# Side-chain swaps in a nanobody against a VOC domain-containing protein

The target was a bacterial VOC domain-containing protein.

Target sequence: MSNQPKFEATFPFQEDVLALPVVDLDTTSSWYAQAFGMVEVERKDQPNPTVILERDDVTIGFSINGRDASQDGAAILVSNIQGIKSELEAKGVEIGNWRVDERDGRRFQVFFVVAPDGLCYCFNEPI

Starting nanobody, numbered sequentially along the chain: EVQLVESGGGLVQPGGSLTLSCAASGFTFTIYVMAWYRQAPGKKRELVAGVTSGGLTLYMDSVKGRFTISRDNAKNSVYLQMNSLRAEDTAVYYCAAIDEKTHRFSYWGQGTLVTVSS

Co-folded model of the target and the binder:
């Protein structure tokens, strides 16, 4: 109820967090719904076939646009990052490089996920 | 200590213009991507535009051609020039600092309200 793990914001690694490159919209929508707990809220065909998903008032979009998924992804700011991590682990998602980072006097809990499409996500929460 | 302070919000008619400013202090400005986010009441918070320390910009499709982000590293400031404003641009606009190398969301401002109405 309260204390639910939440997505808070995103920032793209490349140029557009609402058009991350994928090859199949239905497979993508299903995986992110199951793994990230997102729901599909929109589809559009222009300029490219695209599905938009949402969790906790945060949107991420995926487009069939020919770009290289292995070079793309997003930073995802979360609250209750340990809860997000546990959620993902319970869904069978592999957690990469779970650690505490420090930079410029700030500390962050962080981990990475590589989705089946090759997109990489940096989940982080400031301490 | 650390502050991101937005200013320049206000009431404007559709088709009008505003310039938002964000003054940063208390941290090493030049290692951050600076970005503007917006949130309308009862709606999701969304990225509007970002600018890297080297001046490379990105924009969401809904604002391309209408909004221009810029930064002045000497003044630790970032700006959003908003032209051809529409009712759907009504929102609280927030300045954010994202660590360019590690992609960490380090700092947020308190927001400035932009209202576009006739």

Every structure and outcome below is a computed prediction, and none has been confirmed by experiment.

## S106→E

The first swap was S106→E, and predicted binding held about level. The binder's S106, in CDR3, had made a backbone hydrogen bond to target R106. Glutamate formed salt bridges with target R103 and R106 and rested against target F108. Elsewhere, binder K44 lost its salt bridge to target E54, and binder Y32 moved its hydrogen bond from target D104 to R103. Gains and losses may have cancelled. The starting design remained the parent, the best design so far and the base for the next variant.

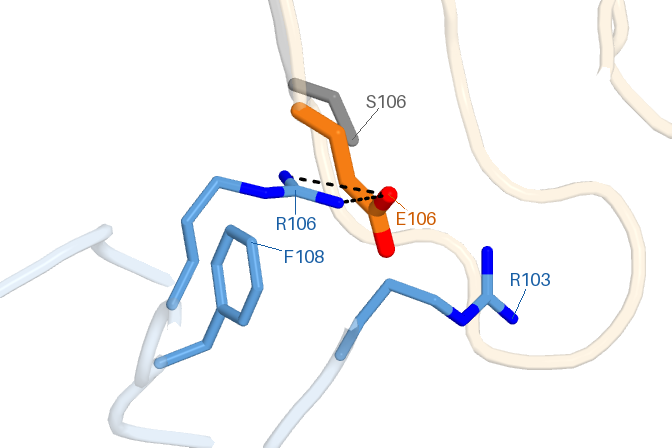
S106→E beside target R103, R106 and F108, with the old side chain in gray, the new one in orange and target residues in blue. Throughout, dashed lines are the polar contacts of just the one model drawn; the text follows the consensus of the predictions, so the two can differ.

## R104→Y

With R104→Y, the binder was expected to bind far more tightly. The arginine in CDR3 had formed a salt bridge with target D101, but it also sat near the positive charge of target R99. Tyrosine hydrogen-bonded to both and lay against target D101, V110, C122 and N124. A neutral ring with a polar tip probably suited these strands, where opposite charges border a nonpolar patch. This variant became the parent.

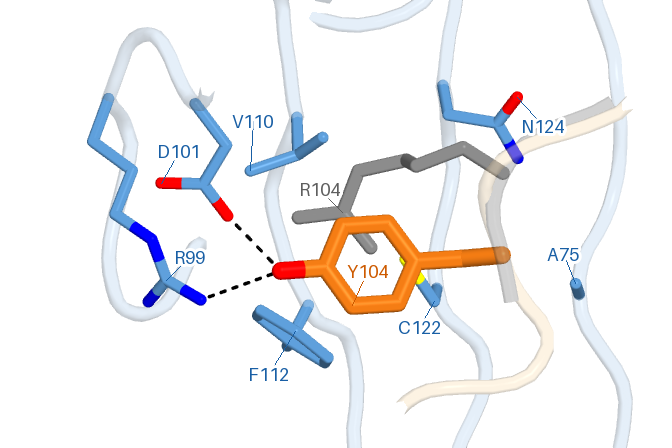
R104→Y among target R99, D101, V110, C122 and N124.

## I98→V + Y104→R

Against the target, the I98→V + Y104→R form was predicted to perform worse than the parent. In CDR3, the smaller valine kept isoleucine's contact with target F11. Arginine traded tyrosine's hydrogen bonds for a salt bridge to target D101 and a like-charge encounter with target R99. That trade was the likelier cause, though valine's share could not be separated. Neither swap was kept.

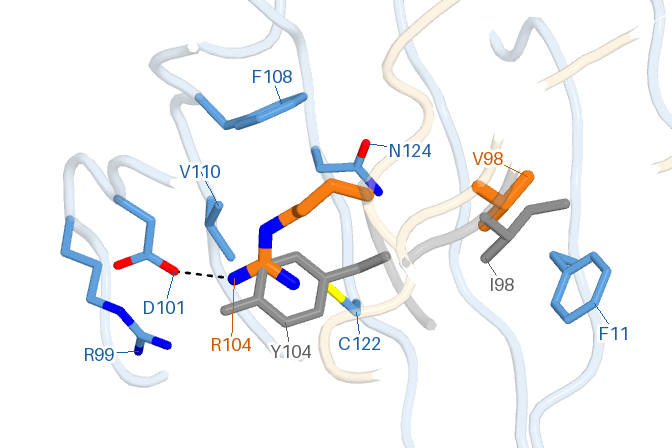
I98→V + Y104→R with target F11, R99, D101, F108 and V110.

## I98→L + S106→E

Modelled binding went down sharply with I98→L + S106→E. Leucine still touched target F11. The binder's S106 had only grazed target L77 and F108, whereas glutamate leaned on F108, made a backbone hydrogen bond to target R106 and approached the negative charge of target D104. Binder Q39 also lost its hydrogen bond to target D57. Charge repulsion or leucine's different branching could have contributed, and the pair was dropped.

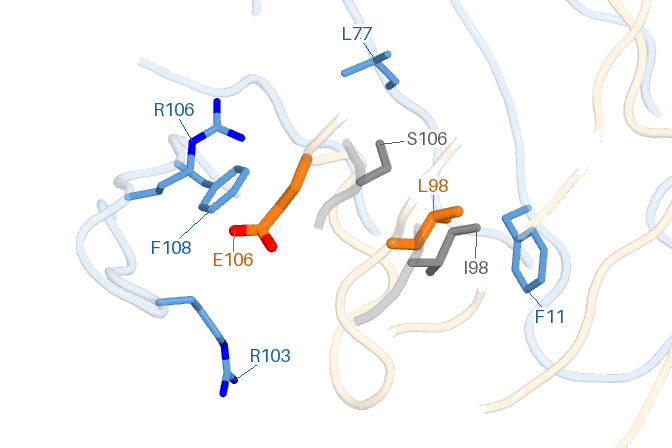
I98→L + S106→E with target F11, L77, R103, R106 and F108.

## Y32→Q

Next came Y32→Q, and predicted binding worsened greatly. The binder's Y32, in CDR1, had both hydrogen-bonded to and rested against D104 in a target loop. The variant could not be placed reliably on the target, so its contacts were unknown. Glutamine can also donate a hydrogen bond, which suggests that tyrosine's reach or rigid ring mattered. The parent stayed.

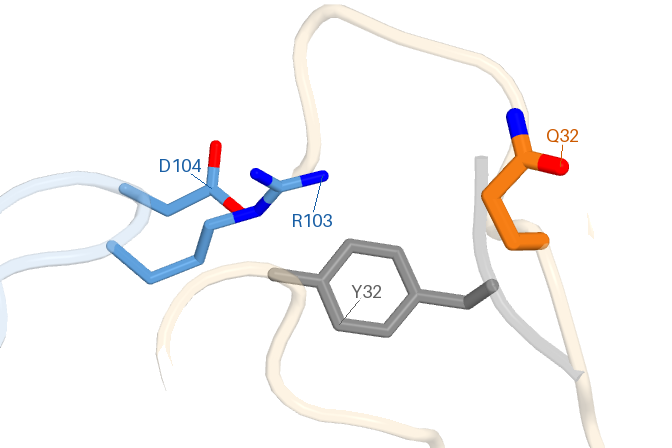
Y32→Q laid onto the parent's pose, near target R103 and D104.

## F105→R + Y107→I

With F105→R + Y107→I, the binder was expected to bind much less tightly. In the parent's CDR3, F105 lay against target D101, R103 and F108, while Y107 touched target R106 and F108 and hydrogen-bonded to the backbone of target R103. No dependable arrangement emerged for the variant. Removing both rings plausibly cost it broad packing surfaces, but neither swap was tested alone. Both were discarded.

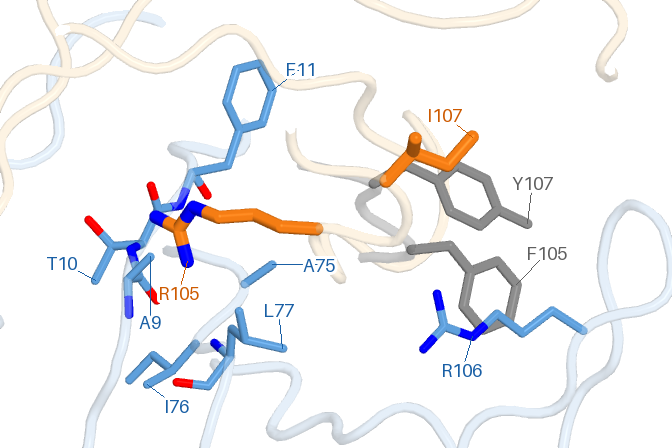
F105→R + Y107→I laid onto the parent's pose, with target A9, F11, A75, L77 and R106.

## S106→N

The S106→N form was predicted to outperform the parent. Where serine had only brushed target L77 and F108, asparagine made a hydrogen bond to target N124. Its CDR3 neighbours gained contacts too: F105 with target E102, and Y107 through a hydrogen bond to target D104. The longer, uncharged side chain may have helped the loop settle. This variant became the parent, carrying Y104 and N106.

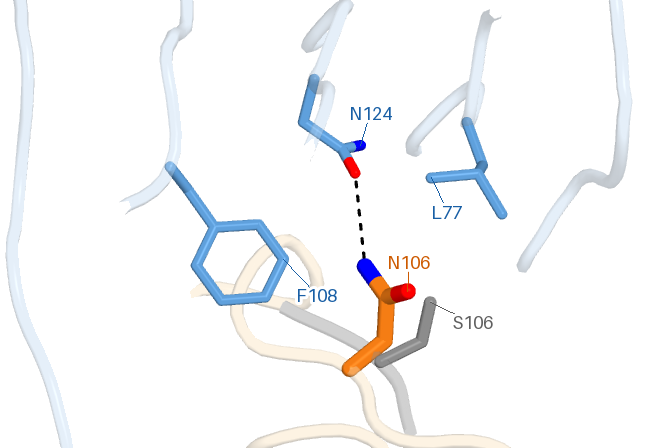
S106→N beside target L77, F108 and N124.

## Y104→R with N106 in place

Computed binding fell steeply with Y104→R. The tyrosine had hydrogen-bonded to target R99 and D101 while contacting target V110, F112, C122 and N124. With arginine, the binder's position became uncertain. Because this swap came alone, it showed that arginine was enough to cause a large predicted loss, perhaps through repulsion from target R99. Tyrosine was retained.

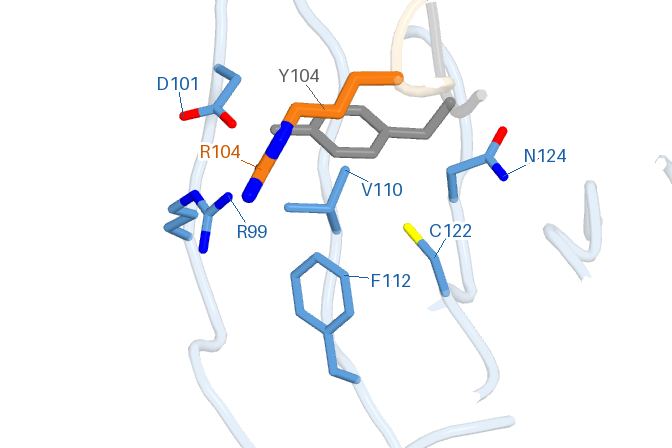
Y104→R laid onto the parent's pose, among target R99, D101, V110, F112, C122 and N124.

## I98→F

For I98→F, the predicted consequence was weaker binding. Both isoleucine and phenylalanine sat against target F11, so the contacts did not explain the decline. An aromatic partner on the target does not guarantee room for another ring, and the extra bulk may have fitted less well. The binder kept I98.

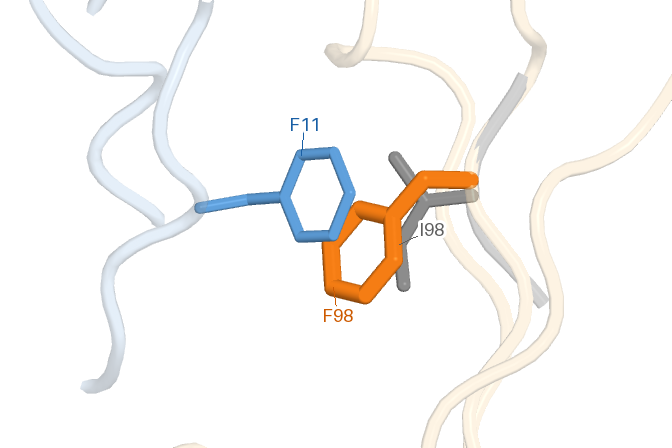
I98→F next to target F11.

## Y32→H + Y104→N

With Y32→H + Y104→N, the binder was expected to hold on far less tightly. In the parent, Y32 hydrogen-bonded to target D104, and Y104 to target R99 and D101. The variant yielded no trustworthy complex. Both replacements are polar but shorter than tyrosine, so they may have fallen short of those partners, though their effects could not be told apart. The parent was unchanged.

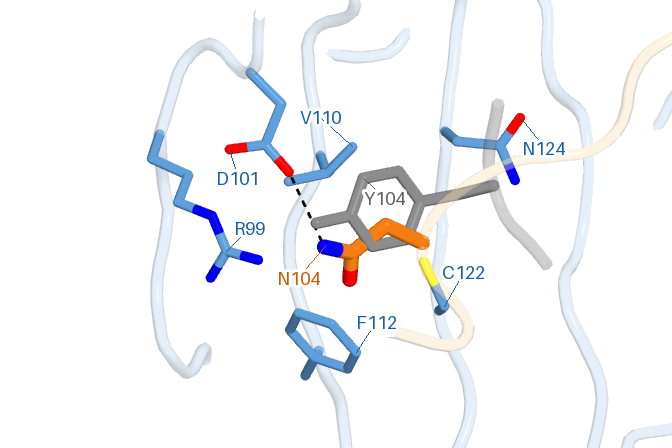
Y104→N among target R99, D101, V110, F112, C122 and N124.

## I31→D + N106→A

Against the target, the I31→D + N106→A form did better than the parent in the predictions. Alanine gave up the hydrogen bond to target N124, but made a backbone hydrogen bond to target R106 and nestled against target F108. In CDR1, I31 had hardly reached target R103, and aspartate sat near the like charge of target D104, which offered no obvious benefit.

Elsewhere, binder L58 gained contact with target F11, and binder T102 with target R103. A small residue at binder position 106 may have let CDR3 seat differently, but neither swap could be credited alone. Both passed into the new parent.

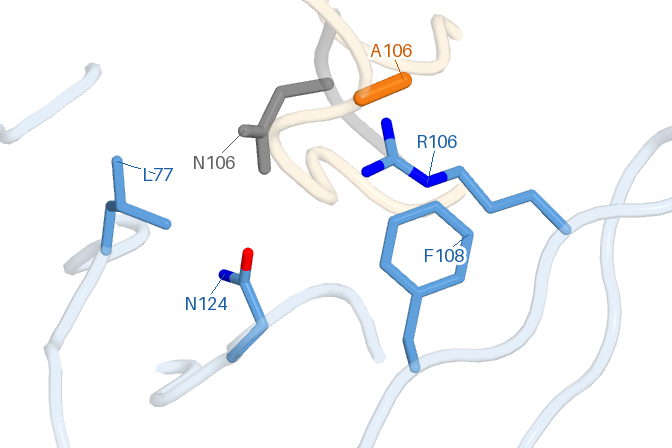
N106→A beside target L77, R106, F108 and N124.

## Y104→F

Predicted binding dropped a long way with Y104→F. Phenylalanine is tyrosine without the hydroxyl, making this an unusually clean comparison. The ring still met target D101, F108, V110, C122 and N124, but the hydrogen bonds to target R99 and D101 were gone. Binder Q39 and R45 also lost their hydrogen bonds to target D57. Ring packing alone was apparently insufficient, and tyrosine stayed.

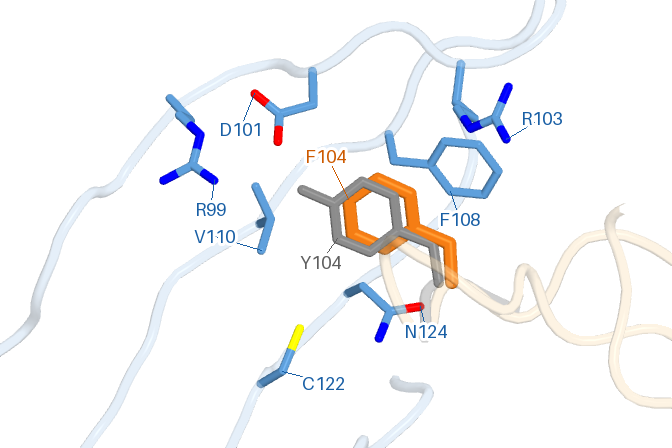
Y104→F among target R99, D101, F108, V110, C122 and N124.

## T28→I + D99→G

In the case of T28→I + D99→G, modelled binding worsened substantially. The binder's T28, in CDR1, had only skimmed target D104, whereas its D99, in CDR3, formed a salt bridge with target R103. Neither replacement kept a consistent contact with the target. The lost salt bridge, perhaps with added flexibility from glycine, was the more plausible cause, although the swaps were not tested separately. Neither was carried forward.

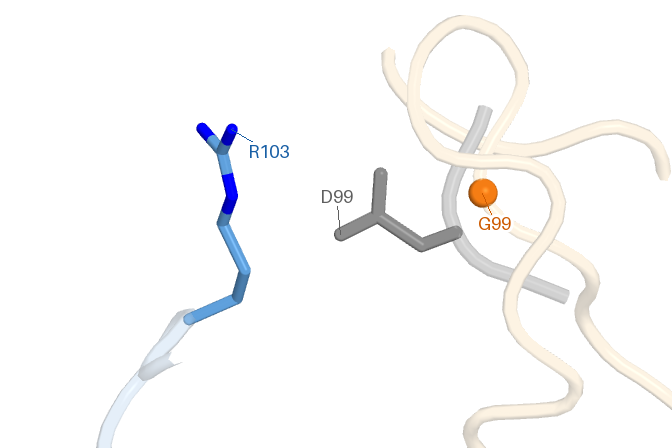
D99→G next to target R103.

## Y32→R

With Y32→R, much weaker binding was expected. Arginine replaced tyrosine's hydrogen bond to target D104 with a salt bridge, but brought its positive charge close to target R103. Binder L58 also lost contact with target F11. As with glutamine earlier, a flexible polar chain seemed a poor substitute for the ring, and here repulsion may have added to the cost. The binder kept Y32.

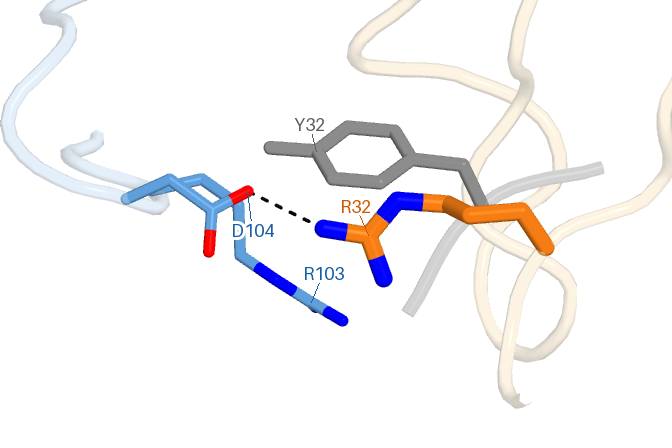
Y32→R beside target R103 and D104.

## H103→Y + Y104→R

The H103→Y + Y104→R form was predicted to fare far worse than the parent. Tyrosine at binder position 103 preserved histidine's contacts with target F11 and F13 and added a hydrogen bond to the F13 backbone. Arginine again paired with target D101 while sitting near target R99. Its earlier results made it the likely cause, leaving the effect of H103→Y unresolved. The pair was set aside.

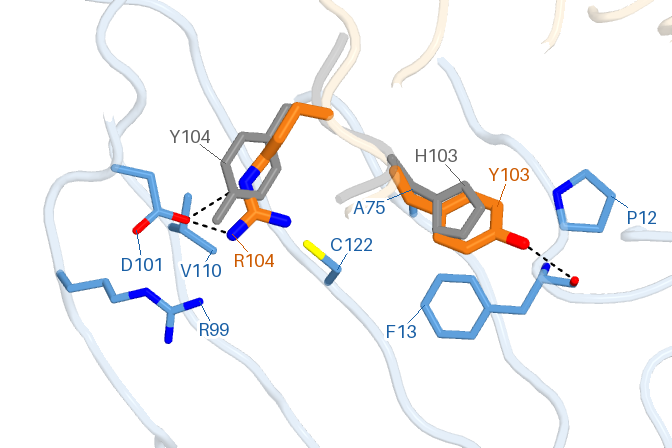
H103→Y + Y104→R with target P12, F13, R99, D101 and V110.

## Y104→R with D31 and A106 in place

Computed binding went down heavily with Y104→R alone. The parent's tyrosine had linked target R99 and D101 and lain against target R103, F108, V110, C122 and N124. The arginine variant had no well-defined placement from which to read contacts. The preference for tyrosine thus persisted after the changes at binder positions 31 and 106, and the parent stood.

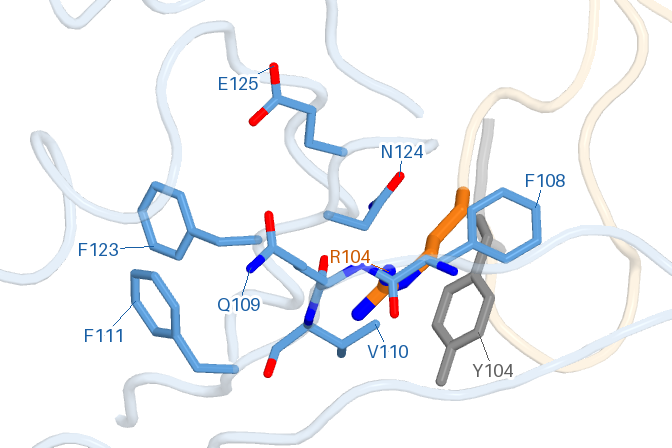
Y104→R laid onto the parent's pose, near target F108, V110 and N124.

## The final design

The best design overall was the I31→D + N106→A variant. Relative to the start it carried I31→D + R104→Y + S106→A, and it was predicted to bind far better, with a confidently modelled interface.

Final sequence: EVQLVESGGGLVQPGGSLTLSCAASGFTFTDYVMAWYRQAPGKKRELVAGVTSGGLTLYMDSVKGRFTISRDNAKNSVYLQMNSLRAEDTAVYYCAAIDEKTHYFAYWGQGTLVTVSS

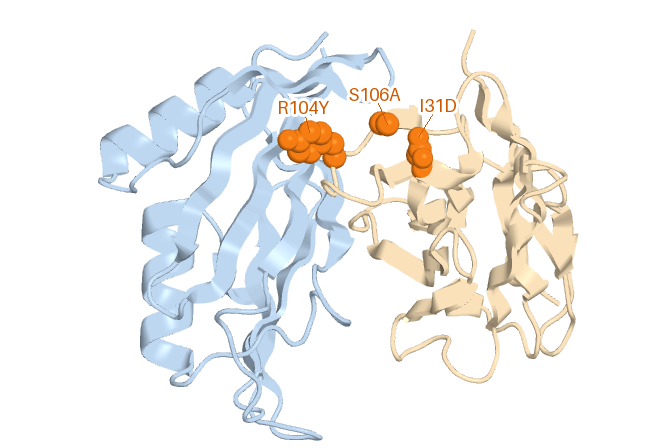
The whole final complex, with the target in pale blue, the binder in pale orange and the side chains that differ from the start as orange spheres.

## What this target wants from a binder

Most clearly, the predictions favored tyrosine at binder position 104, with its ring against target V110, C122 and N124 and hydrogen bonds to target R99 and D101. They also favored tyrosine at binder position 32, facing target D104, and isoleucine over phenylalanine at position 98, against target F11. Binder position 106 was more permissive: small, neutral asparagine and alanine both appeared in improved variants, alanine only alongside D31, while glutamate brought no gain.

Paired swaps gave less direct support for an acidic binder residue at 99, opposite target R103, and aromatic ones at 105 and 107. In the final model, binder F105 lay across target A9, T10, F11, A75 and L77, and binder Y107 against target R106. The framework contributed as well, with binder Q39, K44 and R45 meeting the target around D57, though these positions were never varied.

The predictions argued against removing the hydroxyl of binder Y104, shortening binder Y32, or putting arginine at either position. Each of those tyrosines faced an acidic target residue with a target arginine close by, and at such mixed-charge sites a neutral, hydrogen-bonding ring was favored over a salt bridge.